# Reading a Minibinder Interface on a Defective in Cullin Neddylation Protein

## The starting complex

The target is a defective in cullin neddylation protein from Oomycota, one of a family that helps attach the small protein NEDD8 to cullins. The sequence used here may be one domain of it.

Target sequence: MRAVDEFYANGGESLKPVCVCNPMPTMGLDPDEDEDVINEEGLLKFCEDIGVDPQDVVVLVIAWKMQAAYMCAFTRKEWQKGMREMDCDSVAKLKAKLPQLRKAIASESEFRKFYCFCFGFSKEPGQKSLSIDFAVAMWDLLLRPRFEKLTASWLSFLAEKKPVKGVTRDTWDLLFDFFVKVRESYANYDESEAWPVLIDDYMVWIDSKK

The binder is a 64-residue minibinder.

Starting design: GVTLEAMYLVNMLMRRFRKEMRRADDDDKDDVREEYIEELRELFKEQGLSEDLFEYHKERILRR

Computed backbone of the complex, before any changes:
Amino acid sequence: MRAVDEFYANGGESLKPVCVCNPMPTMGLDPDEDEDVINEEGLLKFCEDIGVDPQDVVVLVIAWKMQAAYMCAFTRKEWQKGMREMDCDSVAKLKAKLPQLRKAIASESEFRKFYCFCFGFSKEPGQKSLSIDFAVAMWDLLLRPRFEKLTASWLSFLAEKKPVKGVTRDTWDLLFDFFVKVRESYANYDESEAWPVLIDDYMVWIDSKK
Amino acid sequence: GVTLEAMYLVNMLMRRFRKEMRRADDDDKDDVREEYIEELRELFKEQGLSEDLFEYHKERILRR
Repeated sequence: MRAVDEFYANGGESLKPVCVCNPMPTMGLDPDEDEDVINEEGLLKFCEDIGVDPQDVVVLVIAWKMQAAYMCAFTRKEWQKGMREMDCDSVAKLKAKLPQLRKAIASESEFRKFYCFCFGFSKEPGQKSLSIDFAVAMWDLLLRPRFEKLTASWLSFLAEKKPVKGVTRDTWDLLFDFFVKVRESYANYDESEAWPVLIDDYMVWIDSKK
Repeated sequence: GVTLEAMYLVNMLMRRFRKEMRRADDDDKDDVREEYIEELRELFKEQGLSEDLFEYHKERILRR
């Protein structure tokens, strides 16, 4: 038990040198956060070691299961804790779990939790909103597979009207609920319900095209 | 569009910028801003990111 814990504390050998050797050699990006964070080389090496494209949604699922706070500040402590919680003492074991990780977001209820996680993970620490360009990219990655036509329509609205520069957590989280609500018909939308203004604006745009 | 890698790189650059601003003397802060705006420009060129997104982050650099 102690030897396993020590290995896990020193574990991530293949990732540890890469995670620590990056553009943060002066130790930490924030005086209040003296933790090593993964760098670009570390991220790319990790994806290579588990055999996935850096654009693969499973990279985000791994971050979700590890309870990582921010993509730009994924710490060695978060890595060690996450690997332990997933019962992985090596990257090879994590690679072997990829099928299970992909299935972890198959159900709608689990996908919603993962989807809501992605907002905080993708934004900068200390910011309340996610830039519209980042939100668009994430919606295209996350929602298009499950809601192909709705996602395309929503993104077209944003591109045409350019109504906002950033997206709040409330709008982000409720967009999923809105897509679920209207996936069978826009008639299920009820403007008297408390939807975010951006979603109400989308429905005005939809109605204007009829 | 914007890739996950591009998002990561932009967010990491902004994190480094915040760290350097916190460490910099007031007399040096404009130099830090200018350096990071140029680094942001190079990153956007390399990643093929839009001018609108560049101006969004540049404004945040200038305002901090």

Every structure and every change in binding described here was computed by a model; none was measured.

In the starting model, helix 1 of the binder carried most of the interface. Its Leu4, Met7 and Tyr8 sat against a largely hydrophobic surface of the target that included Leu43, Leu60, Met71, Phe134 and Met138. Further along, the binder's Arg15, Arg18 and Arg22 formed salt bridges with the target's Glu33, Glu124 and Asp32. Helix 3 added Leu53, Tyr56 and Arg60, while helix 2 made no listed contact. This design was the first baseline.

## The Met7 contact and the helix 3 face

The predicted outcome of M7F/K19L for engagement of the target was a large loss, so the baseline stayed. In the baseline, the binder's Met7 packed against the target's Met71, Phe134, Ala137 and Met138, whereas Lys19 only grazed Asp30. The model could not place the variant reliably, so there were no new contacts to read. One possible reason is that rigid, aromatic Phe fits this site less well than flexible Met, but the two substitutions were not separated.

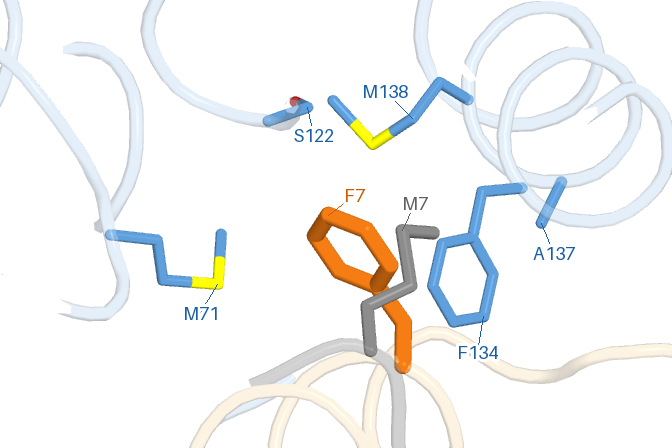
M7F on the binder, with the old side chain in gray, the new one in orange, and the target's Met71, Ser122, Phe134, Ala137 and Met138 in blue. Here and below, any dashes link polar atoms that lie close in one sampled model; the text goes by what most predictions agree on, which may be fewer bonds.

Our model estimated that L53A/Y56W/R60S left binding about the same, and the baseline was kept. Ala53 retained contact with the target's Asp133 but lost Phe134. Trp56 reached beyond Ser131 to Ser129, Lys165 and Gly166. Ser60 replaced a salt bridge to Glu124 with hydrogen bonds to Glu124 and Gln127. The wider aromatic contact may have offset the smaller side chain at position 53.

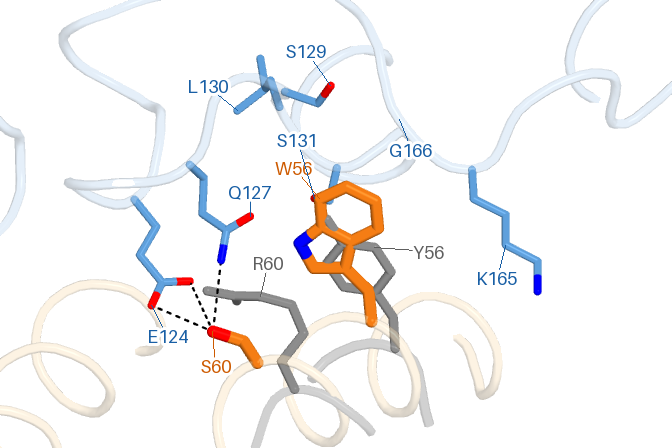
Y56W and R60S on the binder's helix 3, with the target's Glu124, Gln127, Ser129, Leu130, Ser131, Lys165 and Gly166.

Following M7V/R60Y, predicted binding to the target was strongly reduced, and the baseline did not change. Again the variant had no dependable modelled position. What was at stake was Met7's packing on four target residues and Arg60's salt bridge with the target's Glu124. Val is shorter than Met and may fill the site less completely, though R60Y could also have contributed.

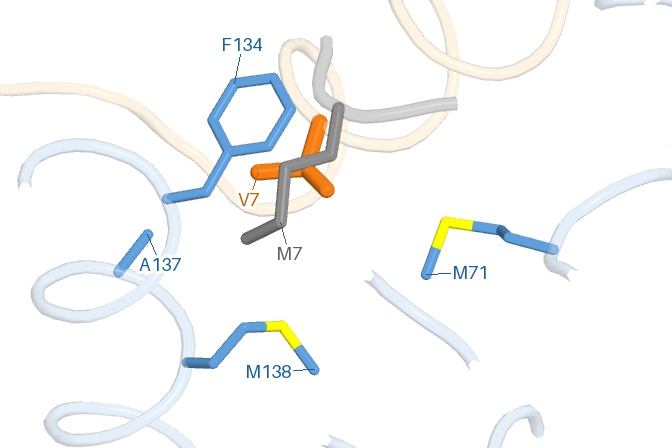
M7V on the binder, with the target's Met71, Phe134, Ala137 and Met138.

## Position 8 and the middle of helix 1

The predicted outcome of Y8F/H57F for engagement of the target was an improvement, and this variant became the new baseline. Tyr8 had used its side chain to hydrogen-bond to the backbone of the target's Ile38 and Glu40. Phe8 gave those bonds up and packed against Leu43, Val59, Met71 and Phe121. Phe57, where His57 had barely met the target, now packed on Phe134. Both substitutions put a nonpolar ring against hydrophobic target residues, a plausible reason for the gain, but their shares are unknown.

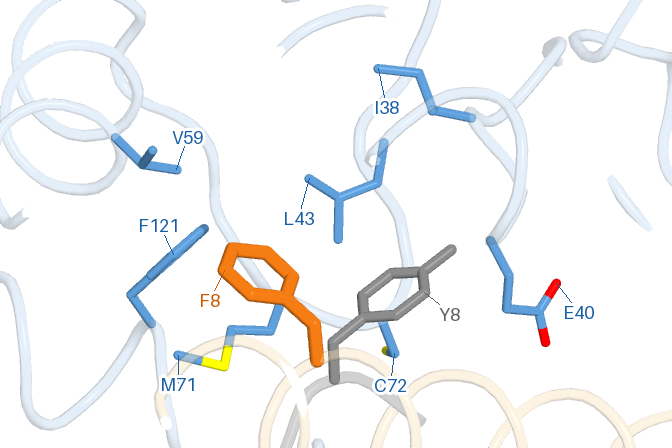
Y8F on the binder, with the target's Ile38, Glu40, Leu43, Val59, Met71, Cys72 and Phe121.

Our model estimated that N11D/R23E/S50D greatly diminished binding, so the baseline stayed in place. Asp11 kept the target's Cys72 but lost Met71. Glu23 lost Arg23's contact with Asp32, and Asp50 placed a like charge near Asp133. Adding negative charge beside an acidic target surface probably hurt, although no single substitution can be blamed.

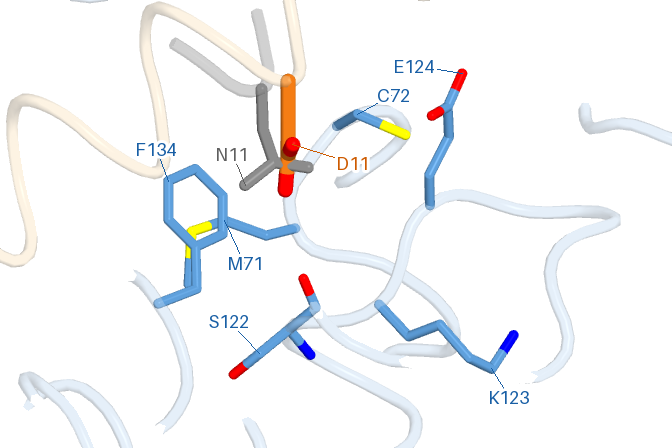
N11D on the binder, with the target's Met71, Cys72, Ser122, Lys123, Glu124 and Phe134.

Following L4Y/M12I, predicted binding to the target was much reduced, and the baseline was retained. Leu4 had packed on the target's Gln55, Leu60 and Leu141, with its backbone hydrogen-bonded to Gln55. Tyr4 lost that bond and Leu141, and touched Met71 instead. Ile12 kept Glu40 but exchanged Asn39 and Leu43 for Cys72. Nearby, the binder's Phe8 lost Val59 and Phe121. The larger Tyr may have disturbed the packing around it, but M12I was changed at the same time.

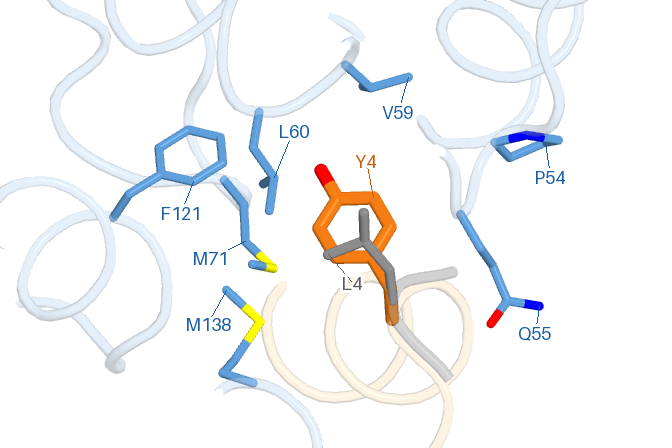
L4Y on the binder, with the target's Pro54, Gln55, Val59, Leu60, Met71, Phe121 and Met138.

The predicted outcome of F8W/N11M/L53H for engagement of the target was a loss, and the baseline carried on. Trp8 kept the target's Leu43 and Met71 but lost Val59 and Phe121. Met11 left Met71 for Glu124 and Phe134, while His53 held its earlier contacts and added a hydrogen bond to Ser131. Trp may simply be too large for the site that held Phe8, though the other two substitutions cloud that reading.

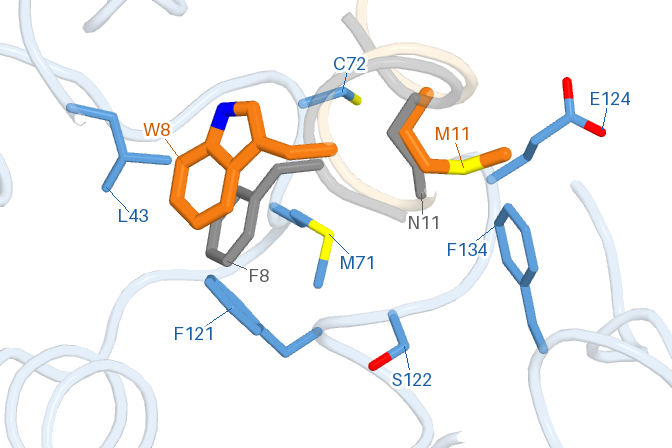
F8W and N11M on the binder, with the target's Leu43, Met71, Cys72, Phe121, Ser122, Glu124 and Phe134.

## The first loop, Met12 and the outer part of helix 3

Our model estimated that V2P/R60I did not appreciably change binding, so the baseline stood. Pro2 kept Val2's packing on the target's Phe134 and Ala137 and added Asp133. Ile60 lost Arg60's salt bridge with Glu124 and its hydrogen bond to Gln127, but still packed on Gln127. Preserved nonpolar contact may have made up for the lost polar ones.

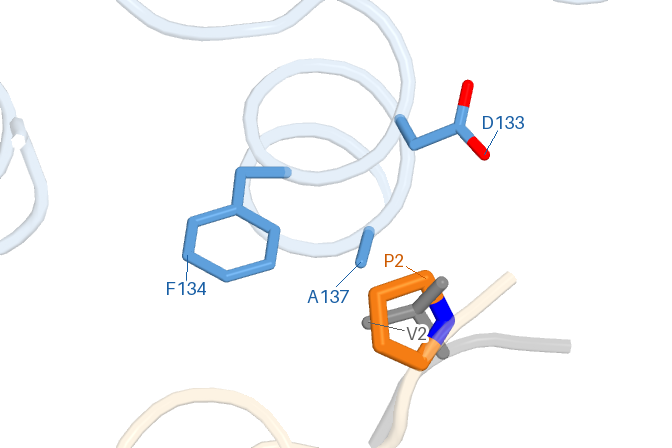
V2P in the binder's first loop, with the target's Asp133, Phe134 and Ala137.

Following E5Q/M12E, predicted binding to the target was essentially unaltered, and the baseline remained. Gln5 kept its contact with the target's Pro54 and gained a hydrogen bond to Gln55. Glu12 lost Met12's packing on Asn39, Glu40 and Leu43 and barely reached Cys72. Phe8 also lost Val59 and Phe121. The contacts do not explain why so much lost packing cost so little.

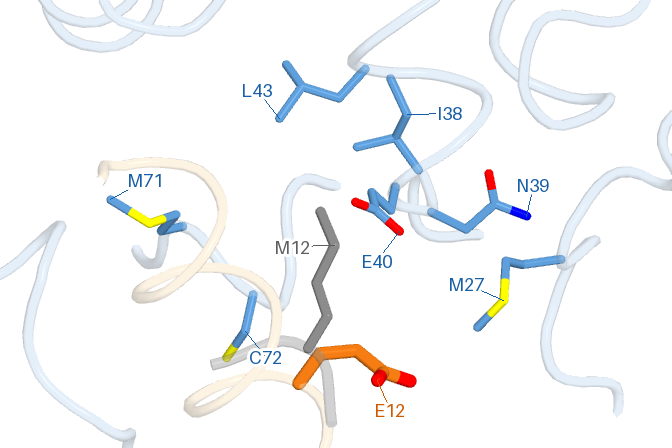
M12E on the binder, with the target's Met27, Ile38, Asn39, Glu40, Leu43, Met71 and Cys72.

The predicted outcome of D27G/Y56W/R60I for engagement of the target was an improvement, and this variant replaced the baseline. Tyr56 had packed only on the target's Ser131; Trp56 covered Ser129, Leu130, Ser131, Lys165 and Gly166. Ile60 gave up the polar bonds of Arg60 but packed on Glu124 and Gln127. Position 27 made no steady contact before or after. The broad surface of Trp is a likely contributor, but the variant does not isolate it.

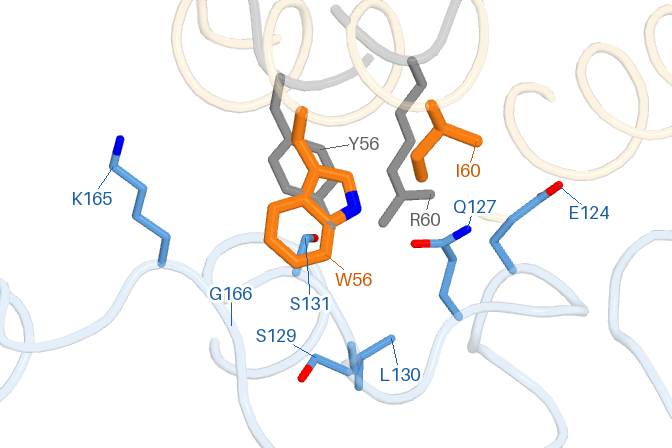
Y56W and R60I on the binder's helix 3, with the target's Glu124, Gln127, Ser129, Leu130, Ser131, Lys165 and Gly166.

## The polar edge of helices 1 and 2

Our model estimated that E5Q/E46K left binding about the same, and the baseline was unchanged. Glu5 had sat near the like-charged Glu40 of the target while its backbone hydrogen-bonded to Gln55. Gln5 lost the backbone bond but hydrogen-bonded to Glu40. Relief from repulsion may have balanced that loss. Position 46 touched nothing steadily in either form.

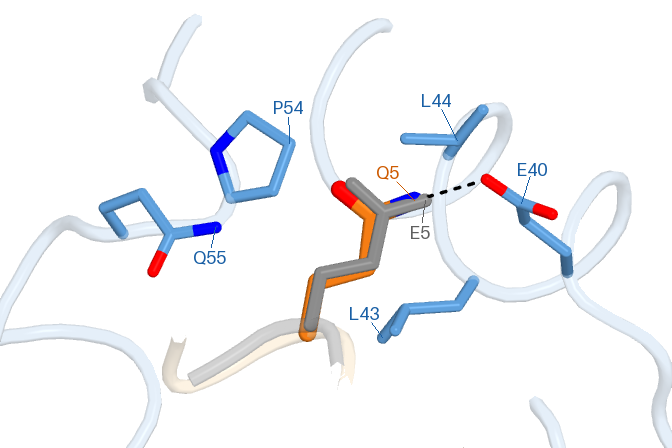
E5Q on the binder, with the target's Glu40, Leu43, Leu44, Pro54 and Gln55.

Following L4P/F8H/R64S, predicted binding to the target was severely reduced, so the baseline was kept. The variant's placement was too uncertain to interpret. At risk were Leu4's packing on the target's Gln55 and Leu60, Phe8's hydrophobic contacts, and Arg64's salt bridge with Glu124. Polar His is probably a poor match for the nonpolar residues around Phe8, but any of the three substitutions might have done the damage.

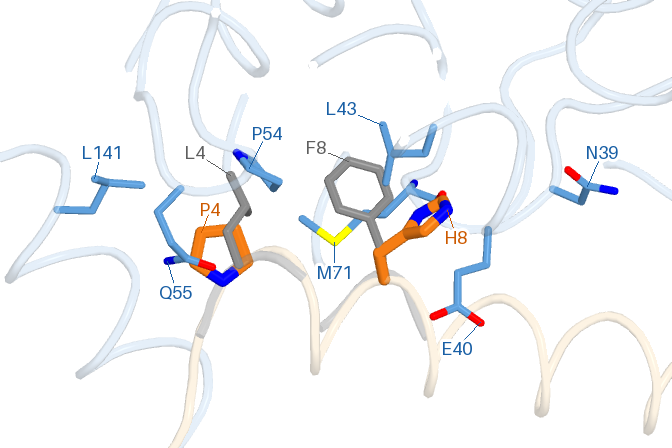
L4P and F8H laid onto the earlier design's pose, with the target's Asn39, Glu40, Leu43, Pro54, Gln55, Met71 and Leu141.

The predicted outcome of E5Q/R15H/Q47Y for engagement of the target was no real change, and the baseline held. His15 kept all of Arg15's packing, on the target's Val37, Cys72 and Ala73. Gln5 and Tyr47 each hydrogen-bonded to Glu40, while Arg22 lost its salt bridge with Glu33. Arg15 had been packing rather than pairing charges in this baseline, which may be why His could stand in for it.

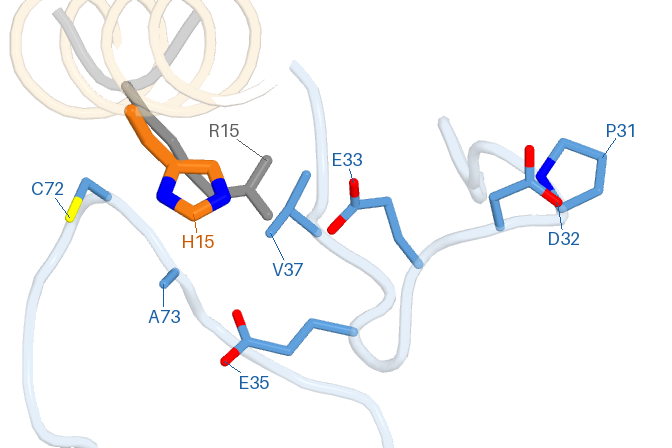
R15H on the binder, with the target's Pro31, Asp32, Glu33, Glu35, Val37, Cys72 and Ala73.

Our model estimated that N11A/R15H did not meaningfully change binding, and the baseline stayed. Ala11 still packed on the target's Met71 and Cys72, so the polar group of Asn11 was apparently not essential there. His15 kept only Cys72. Salt bridges from Arg22 to Glu33 and from Arg64 to Glu124 disappeared, and the contacts do not show what compensated.

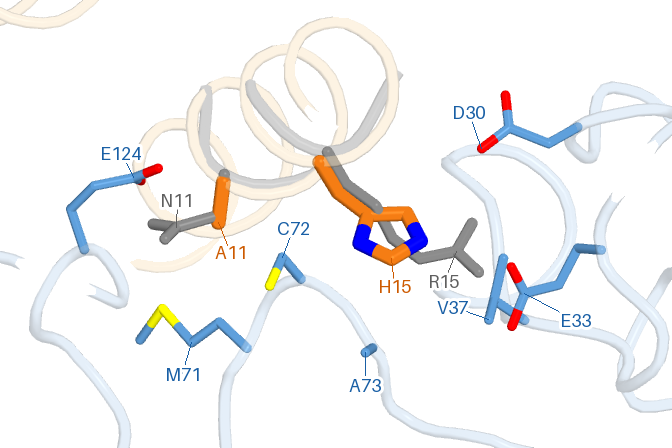
N11A and R15H on the binder, with the target's Asp30, Glu33, Val37, Met71, Cys72, Ala73 and Glu124.

Following N11A/R15H/Q47Y, predicted binding to the target was again about the same, with no change of baseline. Ala11 and His15 made the same contacts as in the previous variant, and the same two salt bridges were missing. Tyr47 found no steady partner this time, so its earlier hydrogen bond to the target's Glu40 looks unreliable.

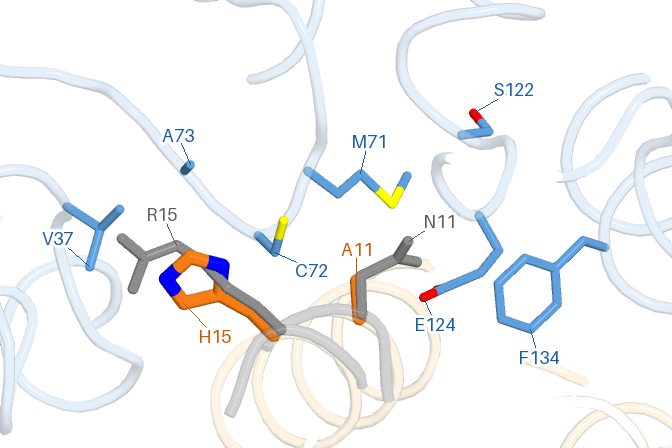
N11A and R15H, from the variant that also carried Q47Y, with the target's Val37, Met71, Cys72, Ala73, Ser122, Glu124 and Phe134.

## Met7 and Ile60 together

The predicted outcome of M7F/I60V for engagement of the target was a large loss, and the baseline was not replaced. Phe7 still packed on the target's Met71, Phe134 and Met138, and Val60 still met Glu124 and Gln127. Arg22 lost its salt bridge with Glu33, but that had also happened in variants that held steady. The listed contacts therefore do not explain the drop.

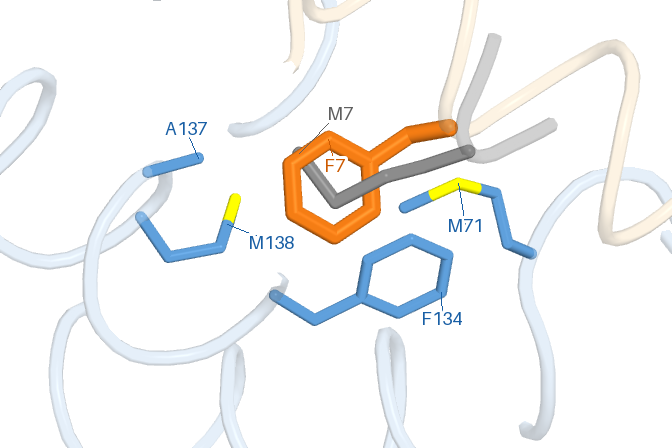
M7F on the binder, with the target's Met71, Phe134, Ala137 and Met138.

## The best design

The overall best was the D27G/Y56W/R60I variant, which also carried Y8F/H57F from the earlier baseline. It was predicted to bind far better than the starting design.

Final design: GVTLEAMFLVNMLMRRFRKEMRRADDGDKDDVREEYIEELRELFKEQGLSEDLFEWFKEIILRR

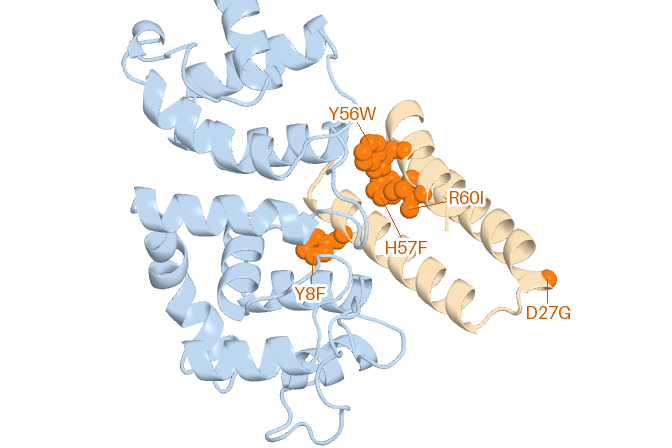
The whole final complex, with the target in pale blue, the binder in pale orange, and the side chains that differ from the start as orange spheres.

## What this target wants from a binder

The predictions favor a nonpolar helix 1 face. Position 7 is best left as Met: both variants with Phe and the one with Val fell sharply, though each carried a second substitution. Position 8 favors Phe, which suits the target's Leu43, Val59, Met71 and Phe121; Trp and His appeared only in weaker combinations. Leu is the safer choice at position 4, since the variants with Tyr and Pro both did badly, again in company.

On helix 3, the predictions favor a broad aromatic at position 56, facing the target's Ser129 to Ser131, Lys165 and Gly166, with Phe at 57 and Ile at 60. Trp56 brought no gain when paired with L53A/R60S, however, and R60I brought none beside V2P, so context matters.

The edge is more forgiving. Gln at position 5, His at 15 and Ala at 11 were all tolerated in the combinations tried. Position 12 remains unclear, because Glu was tolerated in one variant and Ile appeared in a poor one. Extra acid near the target's Asp32 and Asp133 is best avoided, although that advice rests on one combined variant.